Client: The target is the CRISPR-associated endoribonuclease Cas2 from a Clostridiaceae bacterium.

Target sequence: MLVLVSYDVETKNLQGQRRLRKISRICLKYGIRVQNSVFECHVNASQKITLTQEILSVADLTCDSIRIYEMGNRYKGRVEHYGIKSTDDVKSDVIIV

Starting nanobody, numbered sequentially: QVQLVESGGGSVQAGGSLRLSCVASGDDFDLIWVGWFRQAPGKEREGVAALNNLNGKTYYADSVKGRFTVSLDNAKNTVYLQMNSLKPEDTALYYCAAVVFLLNPSSGPEFKFYWGQGTQVTVSA

The predicted pose of the binder on its target:
Amino acid sequence: MLVLVSYDVETKNLQGQRRLRKISRICLKYGIRVQNSVFECHVNASQKITLTQEILSVADLTCDSIRIYEMGNRYKGRVEHYGIKSTDDVKSDVIIV
Amino acid sequence: QVQLVESGGGSVQAGGSLRLSCVASGDDFDLIWVGWFRQAPGKEREGVAALNNLNGKTYYADSVKGRFTVSLDNAKNTVYLQMNSLKPEDTALYYCAAVVFLLNPSSGPEFKFYWGQGTQVTVSA
Repeated sequence: MLVLVSYDVETKNLQGQRRLRKISRICLKYGIRVQNSVFECHVNASQKITLTQEILSVADLTCDSIRIYEMGNRYKGRVEHYGIKSTDDVKSDVIIV
Repeated sequence: QVQLVESGGGSVQAGGSLRLSCVASGDDFDLIWVGWFRQAPGKEREGVAALNNLNGKTYYADSVKGRFTVSLDNAKNTVYLQMNSLKPEDTALYYCAAVVFLLNPSSGPEFKFYWGQGTQVTVSA
């Protein structure tokens, strides 16, 4: 299934930047970064449970916001991307976190 | 502080049932998210079942769906995993995990993540 992870954290804070880096490493085990704080992960049901646990073990839920969307297995053609940035450009955005 | 203690593991023949319990203990806390994980010898730890206590949704690995049921007794702060139609492939060390909300008198609201120590489940053919 495709799982979209959105992690909203204050990036001016050094601790928040560290948490975002940790969340990114977790999500990149299963997928790609598609925006600064948005990840597309390809997981089975067990991996989705594990992914959720790993994110929650790092997050500071008093000041962070996390959204996890299950897109199901029929997501092809349901994702649209507009703008000059693409998934191929994601590695050049390493300083934005 | 919160502690998670699992119990209810043991040996059972294939086709049998077990109920695991995970008791959360401590002062003035709420369970937000709970999960069951397992690790068989030579394999990576895997997610088995989870419950989001904010919306009541439950989640199951495909290998256990229809056989296992996760539930929570909020009055007892106890998470259960009912395991039916057990198979030798279910043999593993089972762990519970939780996200807990605490109101710390000195620092205010906190969300903390805890693991239990694990309980062994052995299913013989």

Consultant: Every structure and outcome here is a computed prediction, with nothing measured in a lab.

Client: The first candidate changes the binder's tryptophan 33 to leucine and tyrosine 59 to glutamate. Trp33, in CDR1, touches target Thr52, Gln53 and Leu56; Tyr59, in CDR2, touches target Ile49.

Consultant: It ranks far worse than the starting design, which remains the baseline. No reliable binding pose emerges. Losing a broad ring or putting charge beside a hydrophobic residue could each be responsible.

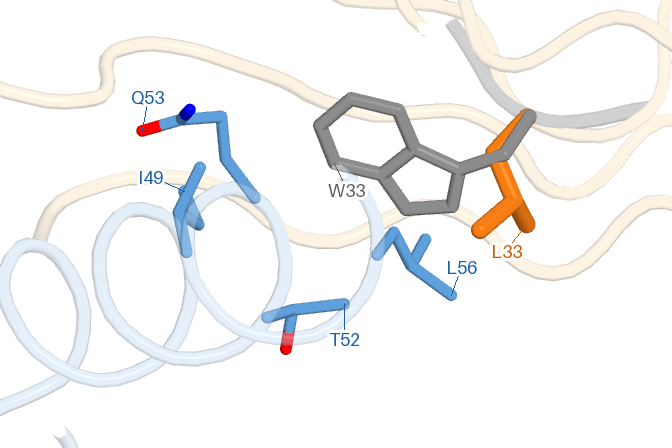
Tryptophan 33 to leucine, overlaid on the baseline pose near target Ile49, Thr52, Gln53 and Leu56, with the old side chain gray, the new orange and the target blue. Only one of the repeated predictions is pictured each time, with dashes for its possible hydrogen bonds; only those that persist from model to model count as bonds in the text.

Client: What about tryptophan 33 to phenylalanine, with phenylalanine 111 to tyrosine? Phe111, in CDR3, lies against target loop residues Leu61 and Thr62.

Consultant: That is a large predicted loss, and the placement again becomes uncertain. A smaller ring may cover too little of the target helix, but the two substitutions cannot be separated here.

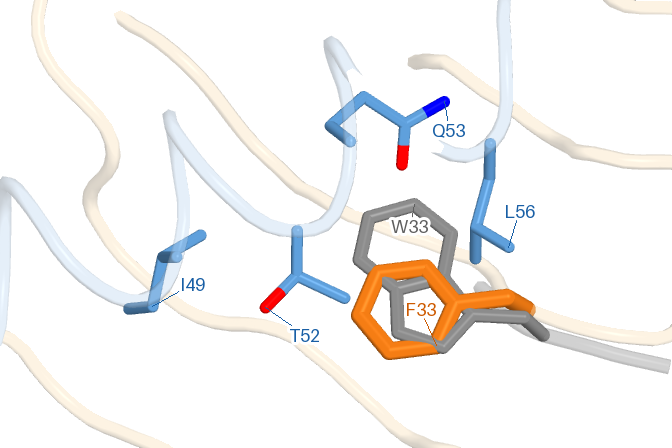
Tryptophan 33 to phenylalanine, with target Ile49, Thr52, Gln53 and Leu56.

Client: And valine 99 to leucine? This CDR3 valine touches target Leu56.

Consultant: It ranks better and becomes the baseline. Leu99 keeps that contact, while binder Trp33 gains target Ile49 and binder Phe113 gains target Leu56. The longer side chain probably helps the hydrophobic cluster settle against the helix.

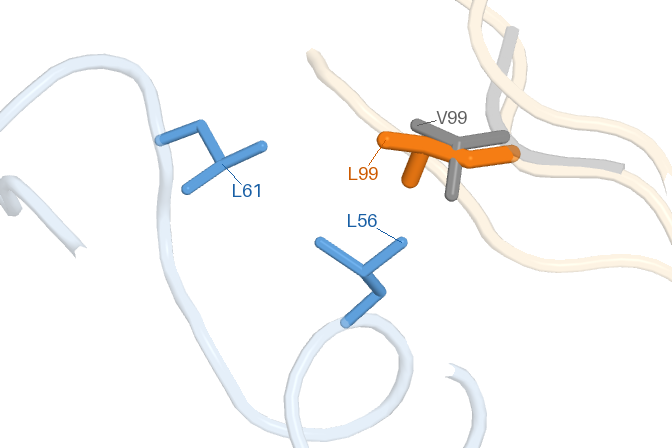
Valine 99 to leucine, with target Leu56 and Leu61.

Client: How does tyrosine 59 to tryptophan fare, where the tyrosine rests on target Ile49?

Consultant: It is expected to reduce affinity sharply, and no dependable pose is found. The double ring may be too bulky here.

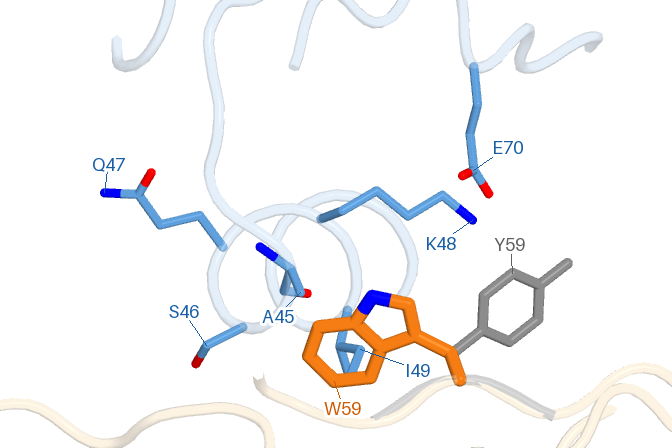
Tyrosine 59 to tryptophan, overlaid on the baseline pose near target Ala45, Lys48 and Ile49.

Client: Suppose we change tyrosine 59 to isoleucine and phenylalanine 111 to tyrosine. The old residues touch target Ile49 and target Leu61 and Thr62, respectively.

Consultant: The pair is a predicted gain, and both carry forward. Ile59 meets target Ala45 and Lys48 as well as Ile49, while Tyr111 keeps the same partners. A compact aliphatic group may fit the helix better, though neither substitution is isolated. Tolerance of Tyr111 also suggests that Phe33 caused the earlier loss.

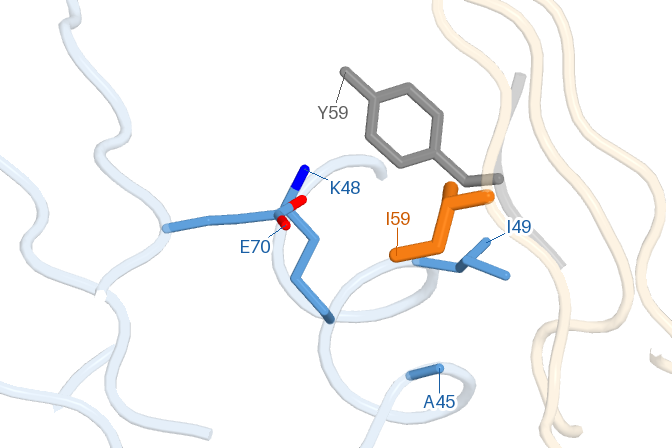
Tyrosine 59 to isoleucine, with target Ala45, Lys48, Ile49 and Glu70.

Client: Take alanine 50 to valine with phenylalanine 113 to histidine. Ala50, in CDR2, touches target Ile49; Phe113, in CDR3, covers target Gln53, Leu56 and Ser57.

Consultant: This candidate ranks far worse, with no trustworthy pose. Valine might crowd the target's Ile49, or the more polar histidine might weaken the cluster around its Leu56.

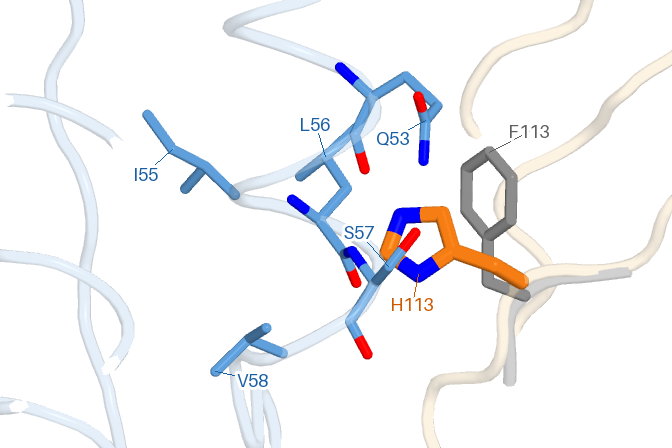
Phenylalanine 113 to histidine, overlaid on the baseline pose near target Gln53, Leu56 and Ser57.

Client: What of proline 109 to asparagine and glutamate 110 to lysine? Both CDR3 residues only graze target Thr62.

Consultant: Together they are expected to enhance affinity, so both join the baseline. They still just brush Thr62, and binder Tyr111 loses its contact with it. The contacts don't explain the gain.

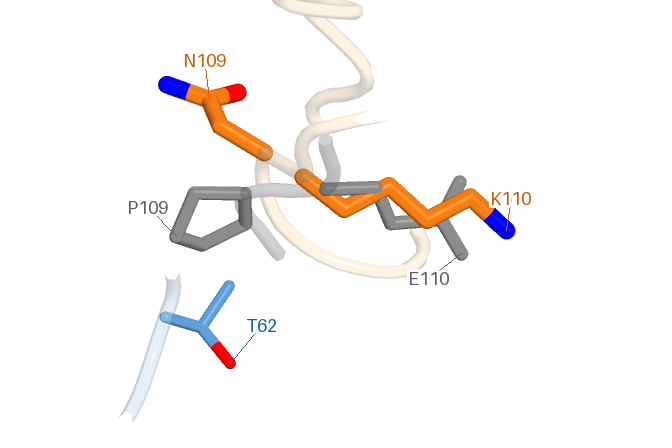
Proline 109 to asparagine and glutamate 110 to lysine, with target Thr62.

Client: And lysine 57 to histidine? In the baseline, this CDR2 lysine forms a salt bridge with target Glu70.

Consultant: The ranking is essentially unchanged, so lysine stays. His57 hydrogen-bonds to Glu70 instead, suggesting that the charge pair is dispensable.

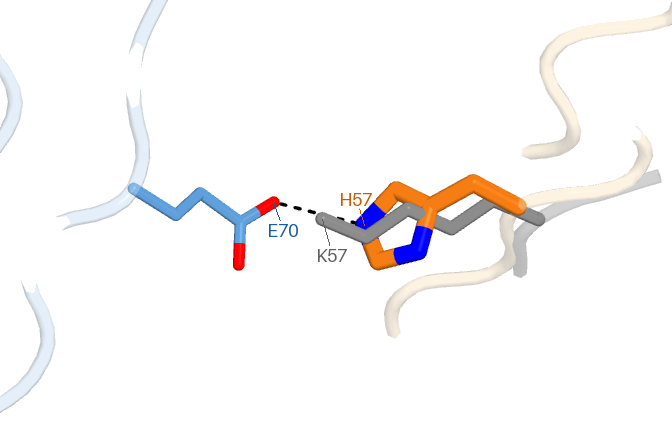
Lysine 57 to histidine, with target Glu70.

Client: What happens with aspartate 30 to arginine, in CDR1, where the aspartate makes no consistent target contact?

Consultant: It is expected to help, and Arg30 enters the baseline. It has no consistent contact either, so any effect of charge or loop shape is conjecture.

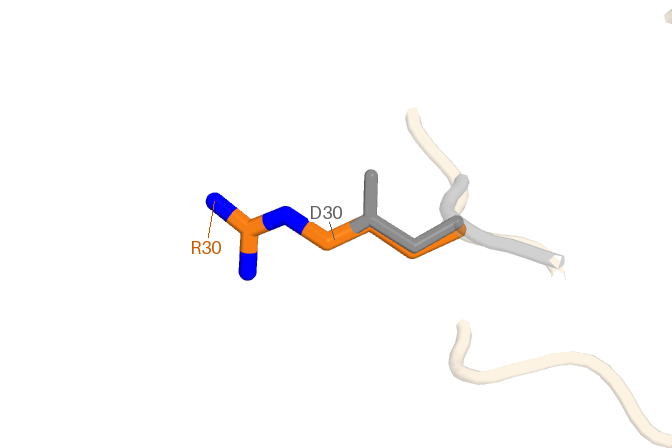
Aspartate 30 to arginine, with no target residue close enough to draw.

Client: Consider isoleucine 59 to leucine. The isoleucine sits against target Ala45, Lys48 and Ile49.

Consultant: The prediction is about level, and isoleucine stays. Leucine reaches the same partners, so size and hydrophobicity seem to matter more than branching.

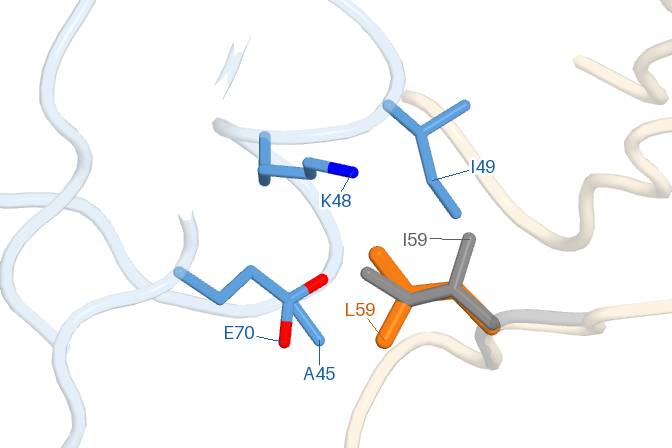
Isoleucine 59 to leucine, with target Ala45, Lys48, Ile49 and Glu70.

Client: What about alanine 50 to leucine, where the alanine touches target Ile49?

Consultant: That ranks worse. Leucine still touches Ile49 but gains no partner, so its bulk probably crowds a space that a methyl group already fills.

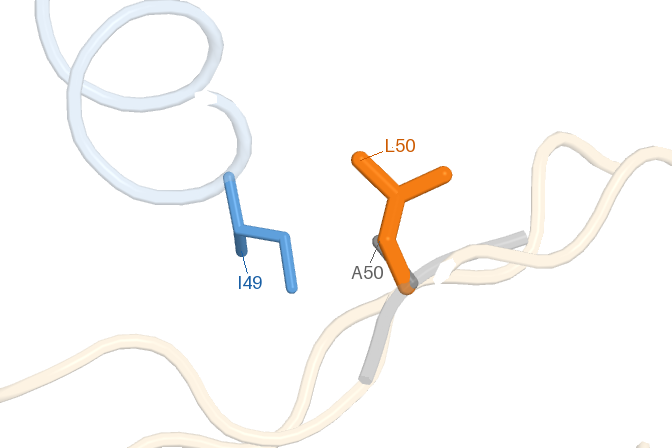
Alanine 50 to leucine, with target Ile49.

Client: And alanine 50 to isoleucine with isoleucine 59 to asparagine? Both old residues touch target Ile49, and Ile59 also meets target Ala45 and Lys48.

Consultant: The combination is expected to hurt. Both still reach Ile49, but Asn59 loses the other partners. Crowding at 50 and reduced hydrophobic coverage at 59 could each contribute.

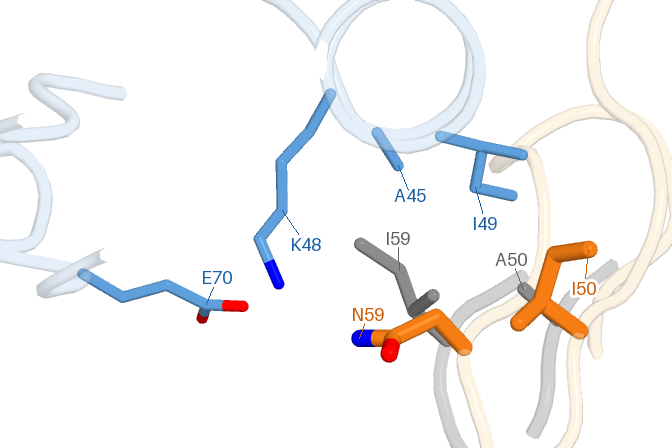
Isoleucine 59 to asparagine and alanine 50 to isoleucine, with target Ala45, Lys48, Ile49 and Glu70.

Client: How about tyrosine 111 to glutamate? The tyrosine now rests on target Leu61.

Consultant: It is a predicted loss. Glu111 keeps that contact but comes close to target Asp60, where like charges probably repel.

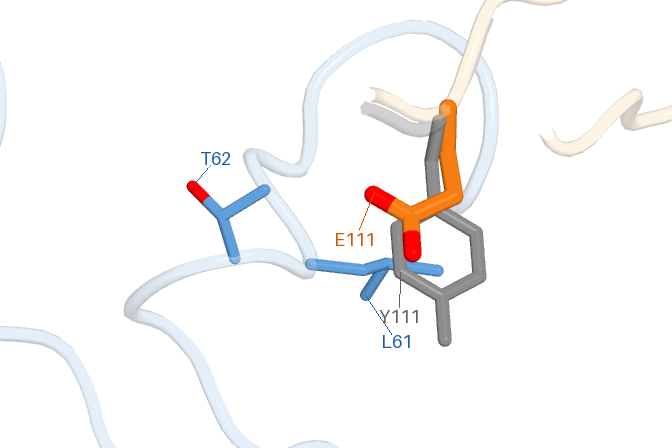
Tyrosine 111 to glutamate, with target Leu61 and Thr62.

Client: And tyrosine 111 to arginine, at that same contact with target Leu61?

Consultant: Arginine also ranks worse, although it touches Leu61 and hydrogen-bonds to its backbone. Perhaps either charge is costly to shield from water beside this leucine.

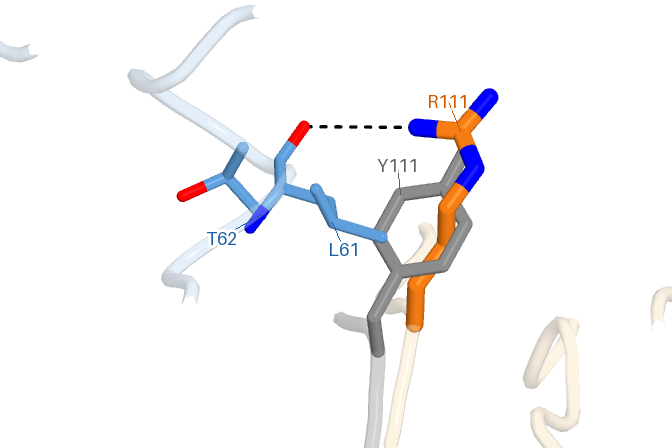
Tyrosine 111 to arginine, with target Leu61 and Thr62.

Client: What does lysine 57 to serine do, given the lysine's salt bridge with target Glu70?

Consultant: It makes little predicted difference, and the baseline stands. Ser57 has no lasting target contact, so the bridge apparently adds little.

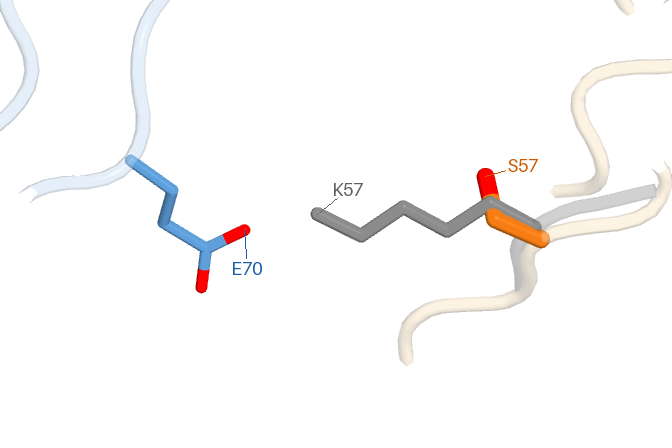
Lysine 57 to serine, with target Glu70.

Client: What about tyrosine 111 to asparagine, replacing the ring that lies on target Leu61?

Consultant: It ranks about the same, so tyrosine stays. Asn111 touches Leu61 and hydrogen-bonds to the backbones of target Ala59 and Leu61, while binder Phe101 picks up target Thr62. These contacts may make up for the ring without introducing charge.

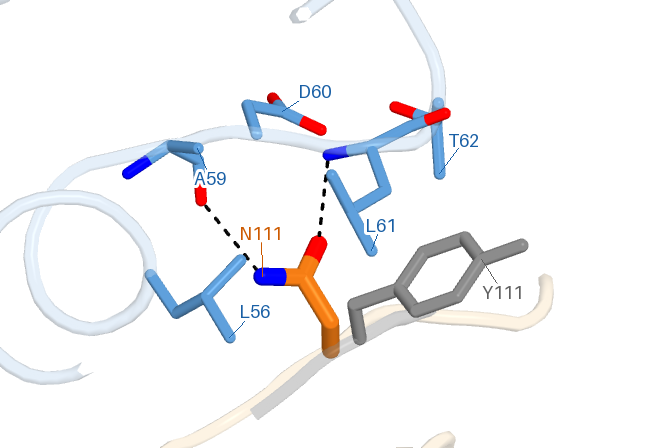
Tyrosine 111 to asparagine, with target Ala59, Asp60, Leu61 and Thr62.

Client: Take tryptophan 33 to leucine with leucine 99 to isoleucine. Trp33 spans target Ile49, Thr52, Gln53 and Leu56, and Leu99 touches that same Leu56.

Consultant: The predicted loss is large. Leu33 only skims target Thr52 and Leu56. Ile99 keeps its contact with Leu56, but binder Phe113 loses its own. The missing tryptophan is the likelier cause, although it is never replaced alone.

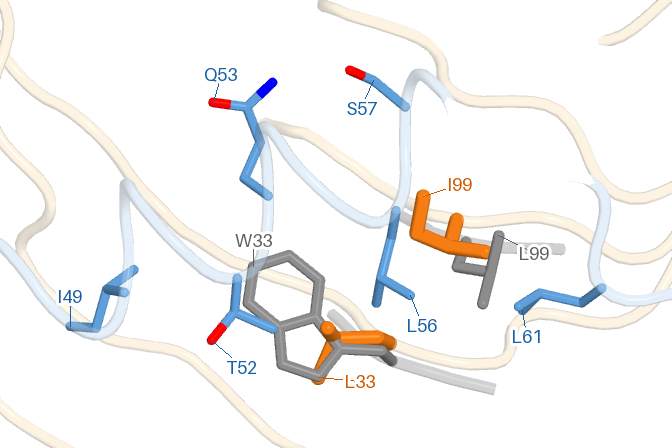
Tryptophan 33 to leucine and leucine 99 to isoleucine, with target Ile49, Thr52, Gln53 and Leu56.

Client: Which design is best overall?

Consultant: The baseline carrying Arg30, Ile59, Leu99, Asn109, Lys110 and Tyr111. It ranks far better than the start, and its interface is confidently predicted.

Final sequence: QVQLVESGGGSVQAGGSLRLSCVASGDDFRLIWVGWFRQAPGKEREGVAALNNLNGKTIYADSVKGRFTVSLDNAKNTVYLQMNSLKPEDTALYYCAALVFLLNPSSGNKYKFYWGQGTQVTVSA

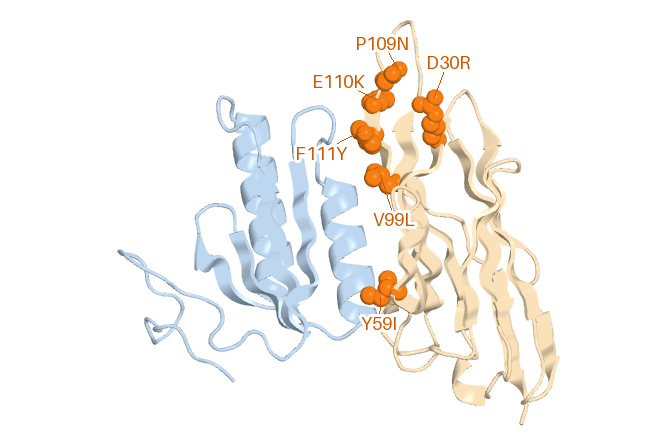
The final complex, with the target pale blue, the binder pale orange and the side chains that differ from the start as orange spheres.

Client: So what does this target want from a binder?

Consultant: The predictions favor hydrophobic coverage of the target helix from Ala45 to Ser57, especially Ile49, Gln53 and Leu56. On the binder, that means broad Trp33, with Leu99 and aromatic Phe113 around target Leu56. Small Ala50 and an isoleucine or leucine at 59 suit target Ile49.

The binder's framework contributes too, though it is never varied. Phe37 touches target Ile49 and Gln53, Trp115 meets Gln53, Ala61 meets Ser46, and the Gly47 backbone hydrogen-bonds to Ser46 and Thr50.

At binder position 111, the predictions favor an uncharged residue against target Leu61, either tyrosine or hydrogen-bonding asparagine. Position 57 is permissive, while Arg30 and the Asn109 and Lys110 pair are favored for reasons the contacts leave open. The predictions argue against bulk at 50, tryptophan at 59 and charge at 111, and, from paired substitutions only, against shrinking Trp33 or putting histidine at 113.